A tryptophan, next to a phenylalanine on a short helix, marked this site on an AlpA family phage regulatory protein from Enterobacteriaceae. The binder was a nanobody. All structures and changes in binding were computed, not measured.

Target sequence: MYKFMSKAELELIPDLERVIREPECFWMTGLPKSTRAFMEKKGQFPKHLVLGPKICAWRLSEVQEWIKTRAQ

Starting nanobody: QVQLVESGGGSVQAGGSLRLSCAASGSTSSITAMGWFRQAPGKEREGVAALSVGDGETYYADSVKGRFTVSLDNAKNTVYLQMNSLKPEDTALYYCAAFVLERGSSGKWAPFRYWGQGTQVTVSA

Structure prediction before any mutation:
């Protein structure tokens, strides 16, 4: 019998890579999409992932590390 | 430093409307976006609606799409939240937020957030 893992159970598993999308990336970073795109081109924001047609995402760990390294 | 002053909260019946205002003052030239978060008792603060200062792009929580509208008056540095078709679930302390991007001590761009004191919105069944 298979069970879907709850959000809490997923958070207990190390190395689970999560992705985030809009508007979550905005809520976490405070950066509008256009600002993130500009900074990405200059190597100053994590590169986005393309999960499908017109579906962009970011690795949660990379965004969190970006926030930490910017003296938050 | 950015100072934020909210107004417009209050009590209404379900199905009613309220309009929140938030005026920003101080060092406002570095603001990239302004918007609204809310927090109900015992819950985490969540983003509600925000607007990019530069290009007007908007961001909404799914739970408020079609009912709430964020807008900005750049000349007054004032963000508004029009809340229509209010539900008891919208009851919360609503915080204005300003999102700022400045160079930190390392010379790299750093994100900062400034918050108002919050304004209570209460929606009765």
């Amino acid at each position: 019998m298979y069970k879907f893992m709850s959000k809490a159970e997923l958070e207990l598993i190390p190395d689970l890579e999560r992705v985030i999308r809009e508007p979550e990336c905005f809520w976490m970073t405070g950066l509008p999409k256009s600002t993130r795109a500009f900074m990405e081109k200059k190597g100053q924001f994590p590169k986005h992932l393309v999960l499908g047609p017109k579906i962009c995402a970011w690795r949660l760990s990379e965004v969190q590390e970006w926030i930490k390294t910017r003296a938050q | 430093q950015v100072q934020l002053v909210e107004s417009g909260g209050g009590s209404v019946q379900a199905g009613g409307s309220l309009r929140l205002s938030c005026a920003a003052s101080g060092s406002t030239s570095s603001i990239t976006a302004m918007g609204w978060f809310r927090q109900a008792p015992g819950k985490e603060r969540e983003g509600v609606a925000a607007l990019s200062v530069g290009d007007g792009e908007t961001y909404y929580a799914d739970s408020v799409k079609g009912r709430f509208t964020v807008s900005l008056d750049n000349a007054k540095n004032t963000v508004y939240l029009q809340m229509n078709s209010l539900k008891p679930e919208d009851t919360a302390l609503y915080y204005c937020a300003a999102f700022v991007l400045e160079r930190g001590s390392s010379g790299k761009w750093a994100p900062f957030r400034y918050w108002g004191q919050g304004t209570q919105v209460t929606v009765s069944a």

Numbering runs sequentially along each chain. Mutated residues always belong to the nanobody, and the residues they touched to the target. Each trial was built on and compared with the reference, the best design up to that point.

Trial 1 put isoleucine in place of Ala50, histidine in place of Asp55 and isoleucine in place of Trp109. In CDR2, Ala50 had rested against the target's Phe26 and Trp27, and Asp55 had hydrogen-bonded to Ser34. In CDR3, the backbone of Trp109 had bonded to Arg70. Predicted binding was much weaker, with no reliable model of the complex. Isoleucine may have crowded the two target rings.

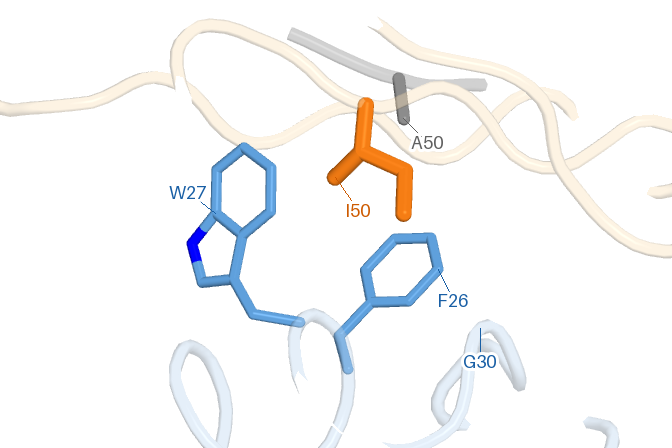
Isoleucine (orange) in place of Ala50 (gray), with target residues Phe26, Trp27 and Gly30 (blue). These views use one predicted model apiece and draw its polar contacts as dashes; the description keeps to bonds found in a majority of the models.

Trial 2 used glutamate in place of Asp55, tryptophan in place of Tyr59 and tyrosine in place of Phe99. Asp55 had bonded to Ser34, while Tyr59 (CDR2) had covered Pro23, Phe26, Trp27 and Pro32 and bonded to the Lys33 backbone. Phe99 (CDR3) had lain against Phe26 and Gly30. Predicted affinity decreased sharply, and the binding mode was uncertain. Each side chain grew, perhaps beyond the space available.

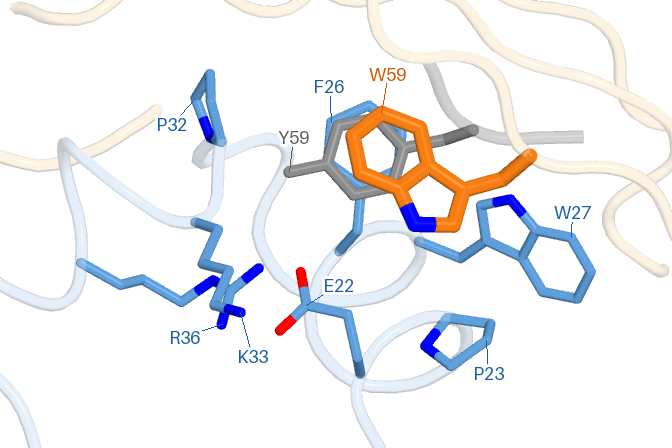
Tryptophan in place of Tyr59, near the target's Pro23, Phe26, Trp27 and Pro32.

Trial 3 introduced tyrosine in place of Glu57, tyrosine in place of Leu101 and isoleucine in place of Pro111. Glu57 (CDR2) had grazed Lys33 and Ser34. In CDR3, Leu101 had met Leu31, and Pro111 had leaned on Trp66 and Arg70. The variant scored far below the reference and could not be placed dependably. Losing proline's rigidity may have loosened the loop.

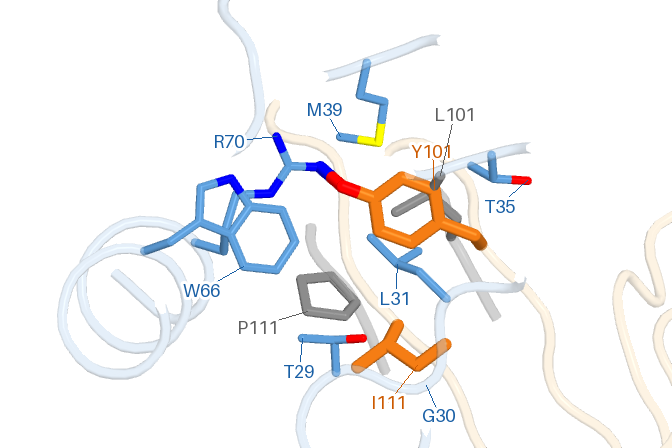
Isoleucine in place of Pro111 and tyrosine in place of Leu101, with the target's Leu31, Trp66 and Arg70.

Trial 4 paired isoleucine in place of Ala50, beside Phe26 and Trp27, with glutamate in place of Lys108, a CDR3 residue lying along Arg70. This was predicted to weaken binding greatly, leaving the new contacts unknown. An acid might have complemented the arginine, but any benefit could have been masked by crowding at position 50.

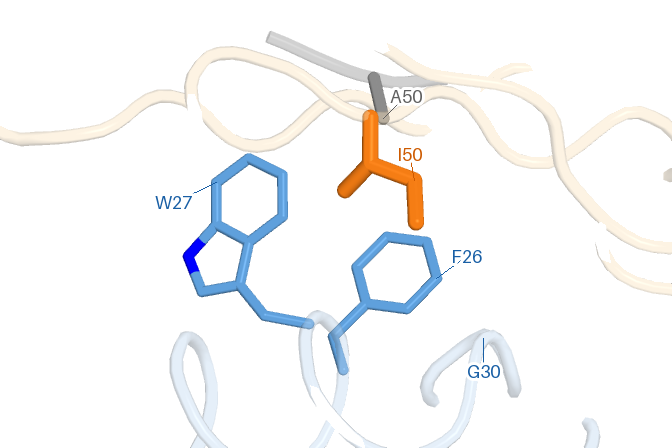
Isoleucine in place of Ala50, beside the target's Phe26, Trp27 and Gly30.

Trial 5 combined tyrosine in place of Glu57, proline in place of Tyr59 and lysine in place of Phe99. Glu57 had sat on the fringe near Lys33, whereas both aromatics had touched Phe26. The result was expected to be a far weaker binder, with no settled orientation. Removing both rings probably stripped away much of the nonpolar contact.

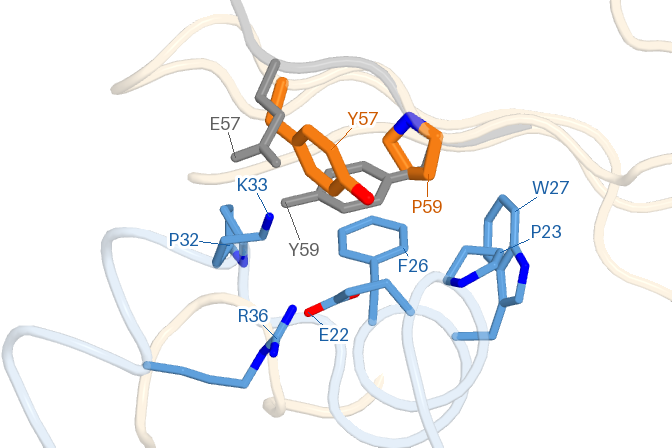
Proline in place of Tyr59 and tyrosine in place of Glu57, overlaid on the reference pose near the target's Phe26, Trp27 and Lys33.

Trial 6 had arginine in place of Glu57 (near Lys33), valine in place of Tyr59 (over Pro23, Phe26, Trp27 and Pro32) and arginine in place of Lys108 (against Arg70). Predicted affinity fell steeply, and the modelled complex was unreliable. Valine likely covered too little surface, and the new positive charge at 57 may have repelled Lys33.

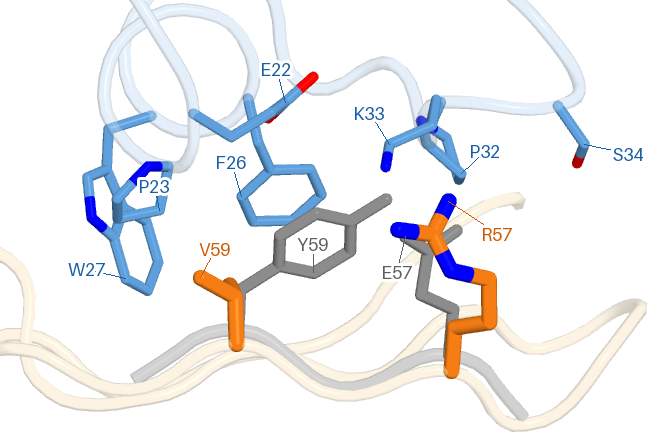
Valine in place of Tyr59 and arginine in place of Glu57, overlaid on the reference pose near the target's Phe26, Trp27 and Lys33.

Trial 7 brought arginine in place of Ser52, asparagine in place of Asp55 and tryptophan in place of Phe99. Ser52 (CDR2) had touched Pro32, Asp55 had bonded to Ser34, and Phe99 had met Phe26 and Gly30. Binding was predicted to be much weaker, and no clear arrangement emerged. Arginine and tryptophan may have been too bulky for these close contacts.

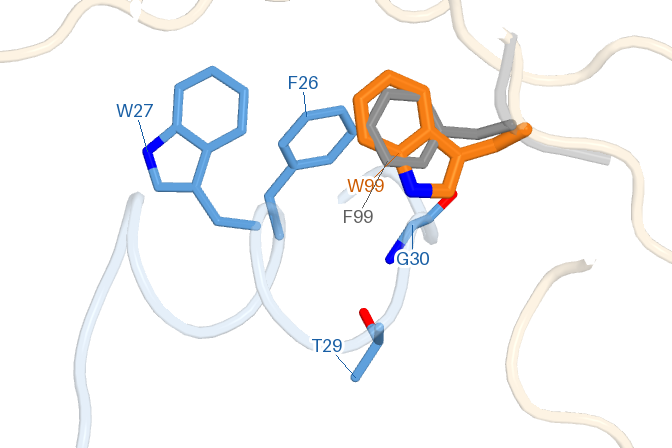
Tryptophan in place of Phe99, overlaid on the reference pose beside the target's Phe26, Trp27 and Gly30.

Trial 8 tested glutamine in place of Glu57, which had brushed Lys33 and Ser34, and alanine in place of Pro111, which had contacted Trp66 and Arg70. It scored well below the reference, without a trustworthy structure. Losing either the negative charge or the proline ring could have been responsible.

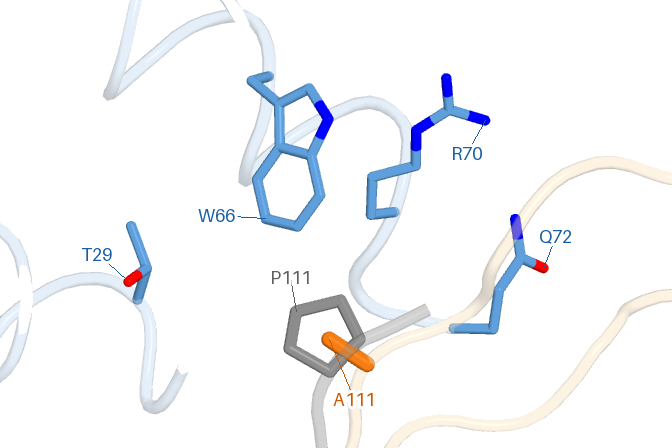
Alanine in place of Pro111, near the target's Trp66 and Arg70.

Trial 9 placed arginine in place of Tyr59, glutamate in place of Phe99 and tyrosine in place of Phe112. The first two had shared Phe26, while Phe112 (CDR3) had made no lasting contact. Predicted affinity decreased greatly, and the nanobody's position was unresolved. Charged groups were probably poor partners for this nonpolar patch.

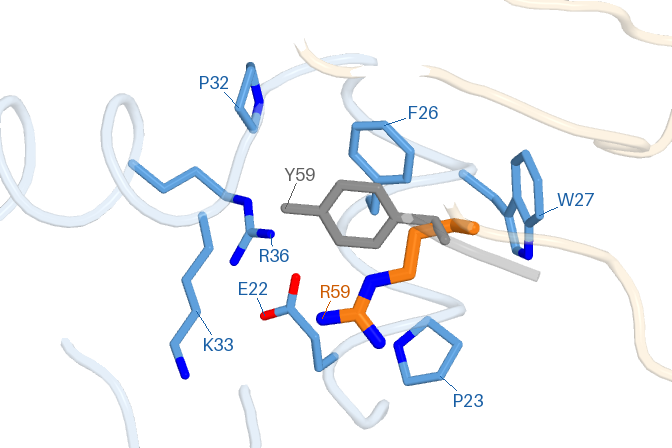
Arginine in place of Tyr59, with the target's Glu22, Pro23, Phe26 and Trp27.

Trial 10 carried valine in place of Ser52, next to Pro32, and phenylalanine in place of Tyr59, which had spanned the aromatic patch and bonded to the Lys33 backbone. The pair was predicted to weaken binding severely and gave no dependable geometry. Both mutations removed a hydroxyl, so polar groups may have mattered here as well as the ring.

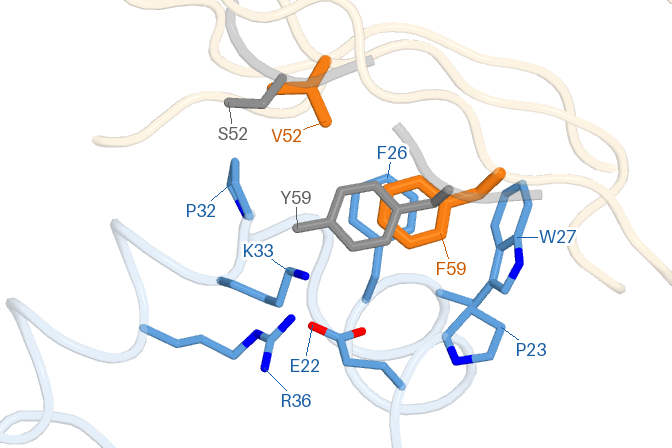
Phenylalanine in place of Tyr59 and valine in place of Ser52, near the target's Phe26, Trp27, Pro32 and Lys33.

Trial 11 tried tryptophan in place of Thr32 and asparagine in place of Phe99. Thr32 (CDR1) had bonded to the Gly30 backbone and touched Pro32, and Phe99 had adjoined Phe26 and Gly30. A much weaker binder was expected, its placement doubtful. The mutations plausibly spoiled the fit around Gly30 from both sides.

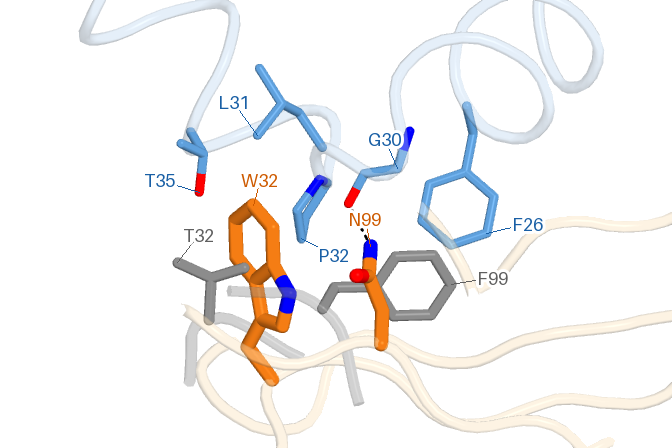
Tryptophan in place of Thr32 and asparagine in place of Phe99, with the target's Phe26, Gly30 and Pro32.

Trial 12 altered CDR3 with phenylalanine in place of Leu101 (against Leu31), glycine in place of Lys108 (against Arg70) and isoleucine in place of Phe112 (without a steady partner). Predicted binding was far weaker, and no credible complex was obtained. As in trial 3, a ring at 101 may have fitted less well than leucine.

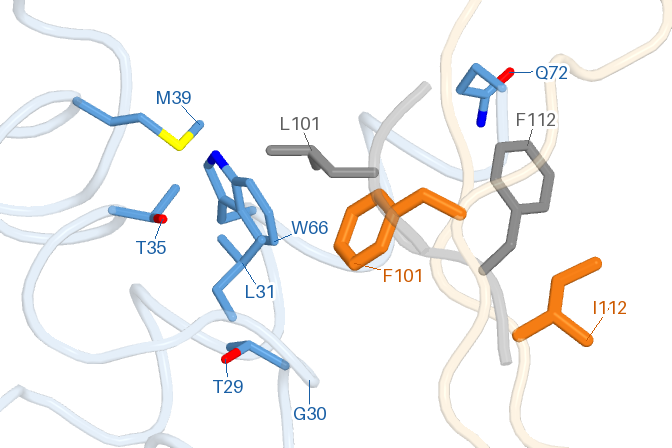
Phenylalanine in place of Leu101 and isoleucine in place of Phe112, near the target's Leu31, Met39 and Trp66.

Trial 13 joined glutamate in place of Tyr59, which had covered Phe26, Trp27 and the nearby prolines, with tyrosine in place of Ala110, a CDR3 residue just reaching Arg70. The design scored far below the reference, with an indeterminate binding mode. Glutamate likely suited neither the rings nor the target's nearby Glu22.

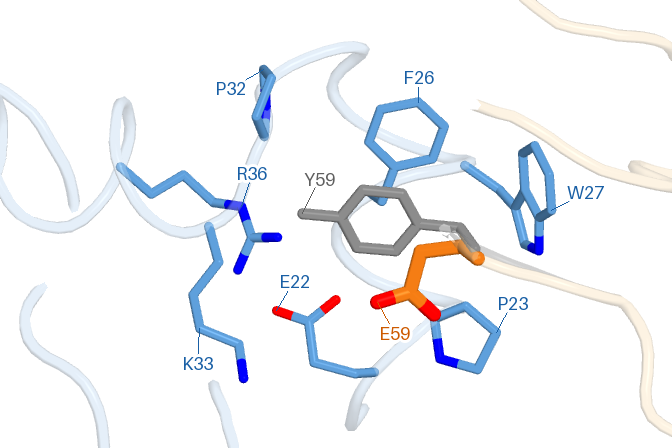
Glutamate in place of Tyr59, overlaid on the reference pose near the target's Glu22, Phe26 and Trp27.

Trial 14 made aspartate in place of Glu57, arginine in place of Glu102 and methionine in place of Trp109. Glu57 had skimmed Lys33 and Ser34, Glu102 (CDR3) had lacked a regular partner, and Trp109 had bonded to Arg70 through its backbone. Predicted affinity increased, and this became the reference, with all three mutations carried forward. Asp57 only grazed Lys33, Arg102 found no steady contact, and Met109 kept the backbone bond. These contacts did not explain the gain.

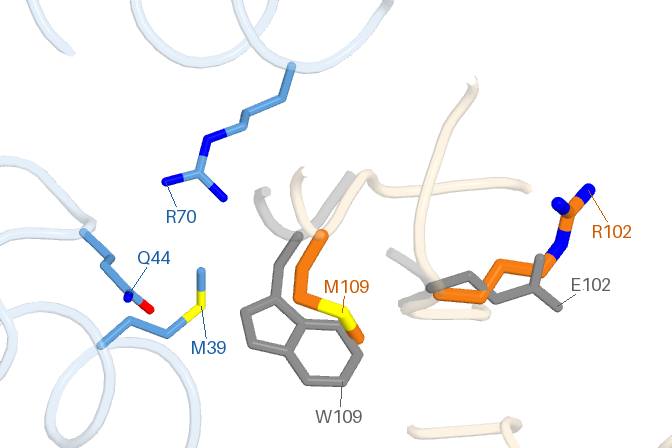
Methionine in place of Trp109 and arginine in place of Glu102, with the target's Met39, Gln44 and Arg70.

Trial 15 set aspartate in place of Thr32, which touched Pro32, and asparagine in place of Phe99, which touched Phe26 and Gly30. Predicted binding was much weaker than for the new reference. Asp32 stayed on Pro32 and bonded to Thr35, while Asn99 bonded to the Gly30 backbone but left Phe26. The nanobody shifted, gaining contacts with Pro32, Thr29 and Phe26 elsewhere but losing those of Leu101 with Leu31, Met109 with Arg70 and Pro111 with Trp66. The new hydrogen bonds apparently could not repay the lost packing.

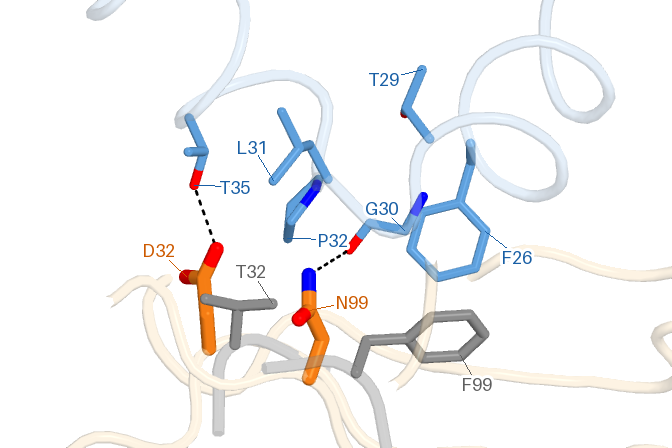
Asparagine in place of Phe99 and aspartate in place of Thr32, with the target's Phe26, Gly30, Pro32 and Thr35.

Trial 16 used glycine in place of Ala33 (CDR1), which had pressed on Phe26, and glycine in place of Ala110, which by now lay against Arg70. This was predicted to strengthen binding greatly, and both were kept. Gly33 only brushed Phe26 and Gly30, and Gly110 did the same with Arg70. Ser52 gained contact with Phe26, and Asp55 reached Pro32 and bonded to the Lys33 backbone, while Tyr59 lost its bond there. Removing the methyl groups may have let the nanobody settle more closely, though neither mutation was tested alone.

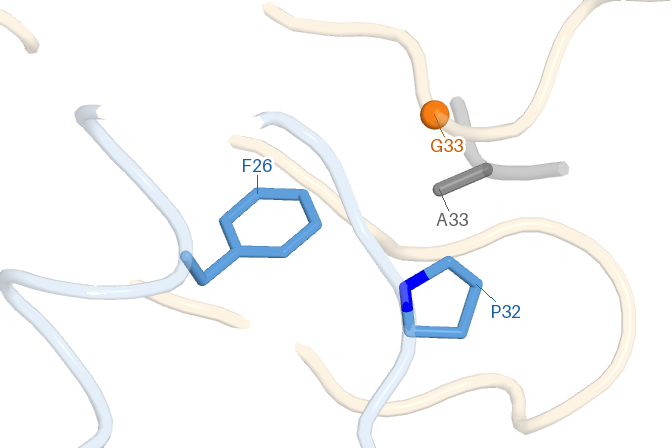
Glycine in place of Ala33, beside the target's Phe26 and Pro32.

The trial 16 design, carrying Gly33, Asp57, Arg102, Met109 and Gly110, was the best overall. It scored far above the starting nanobody, and its interface was modelled with confidence.

Final nanobody: QVQLVESGGGSVQAGGSLRLSCAASGSTSSITGMGWFRQAPGKEREGVAALSVGDGDTYYADSVKGRFTVSLDNAKNTVYLQMNSLKPEDTALYYCAAFVLRRGSSGKMGPFRYWGQGTQVTVSA

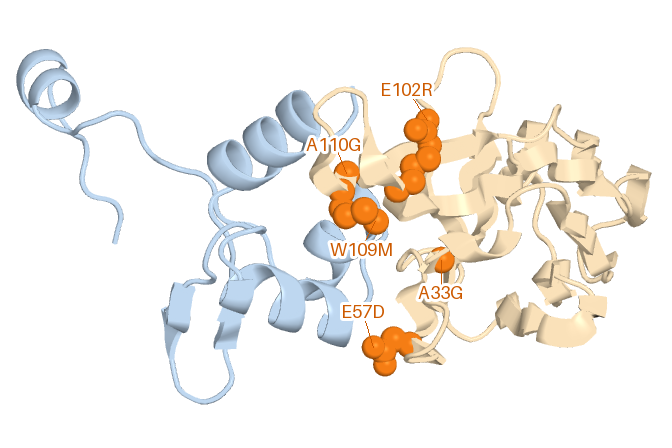
The final complex, with the target pale blue, the nanobody pale orange and the side chains that differ from the start as orange spheres.

The predictions favored a close, largely nonpolar fit around the target's Phe26 and Trp27, supplied by the nanobody's aromatic Tyr59, Phe99 and framework Phe37, with small residues at 33, 50 and 52. Leu101 covered the target's Leu31 and Met39, and Pro111, next to a small Gly110, met Trp66, Ile67, Arg70 and Ala71.

Polar contacts surrounded this core in the final model. The nanobody's Asp55 bonded to the target's Ser34, Asp57 formed a salt bridge with Lys33, and Tyr59 bonded to Glu22. Thr32, Ser105 and Arg113 engaged the target's backbone, and Met109 held Arg70 through its own.

The predictions disfavored replacing Tyr59, Phe99, Leu101 or Pro111, adding bulk at 32, 50, 52 or 110, and giving up the acid at 57. Because every trial combined mutations, these preferences remained inferences, best supported at 59 and 99, where many different replacements all accompanied much weaker predicted binding.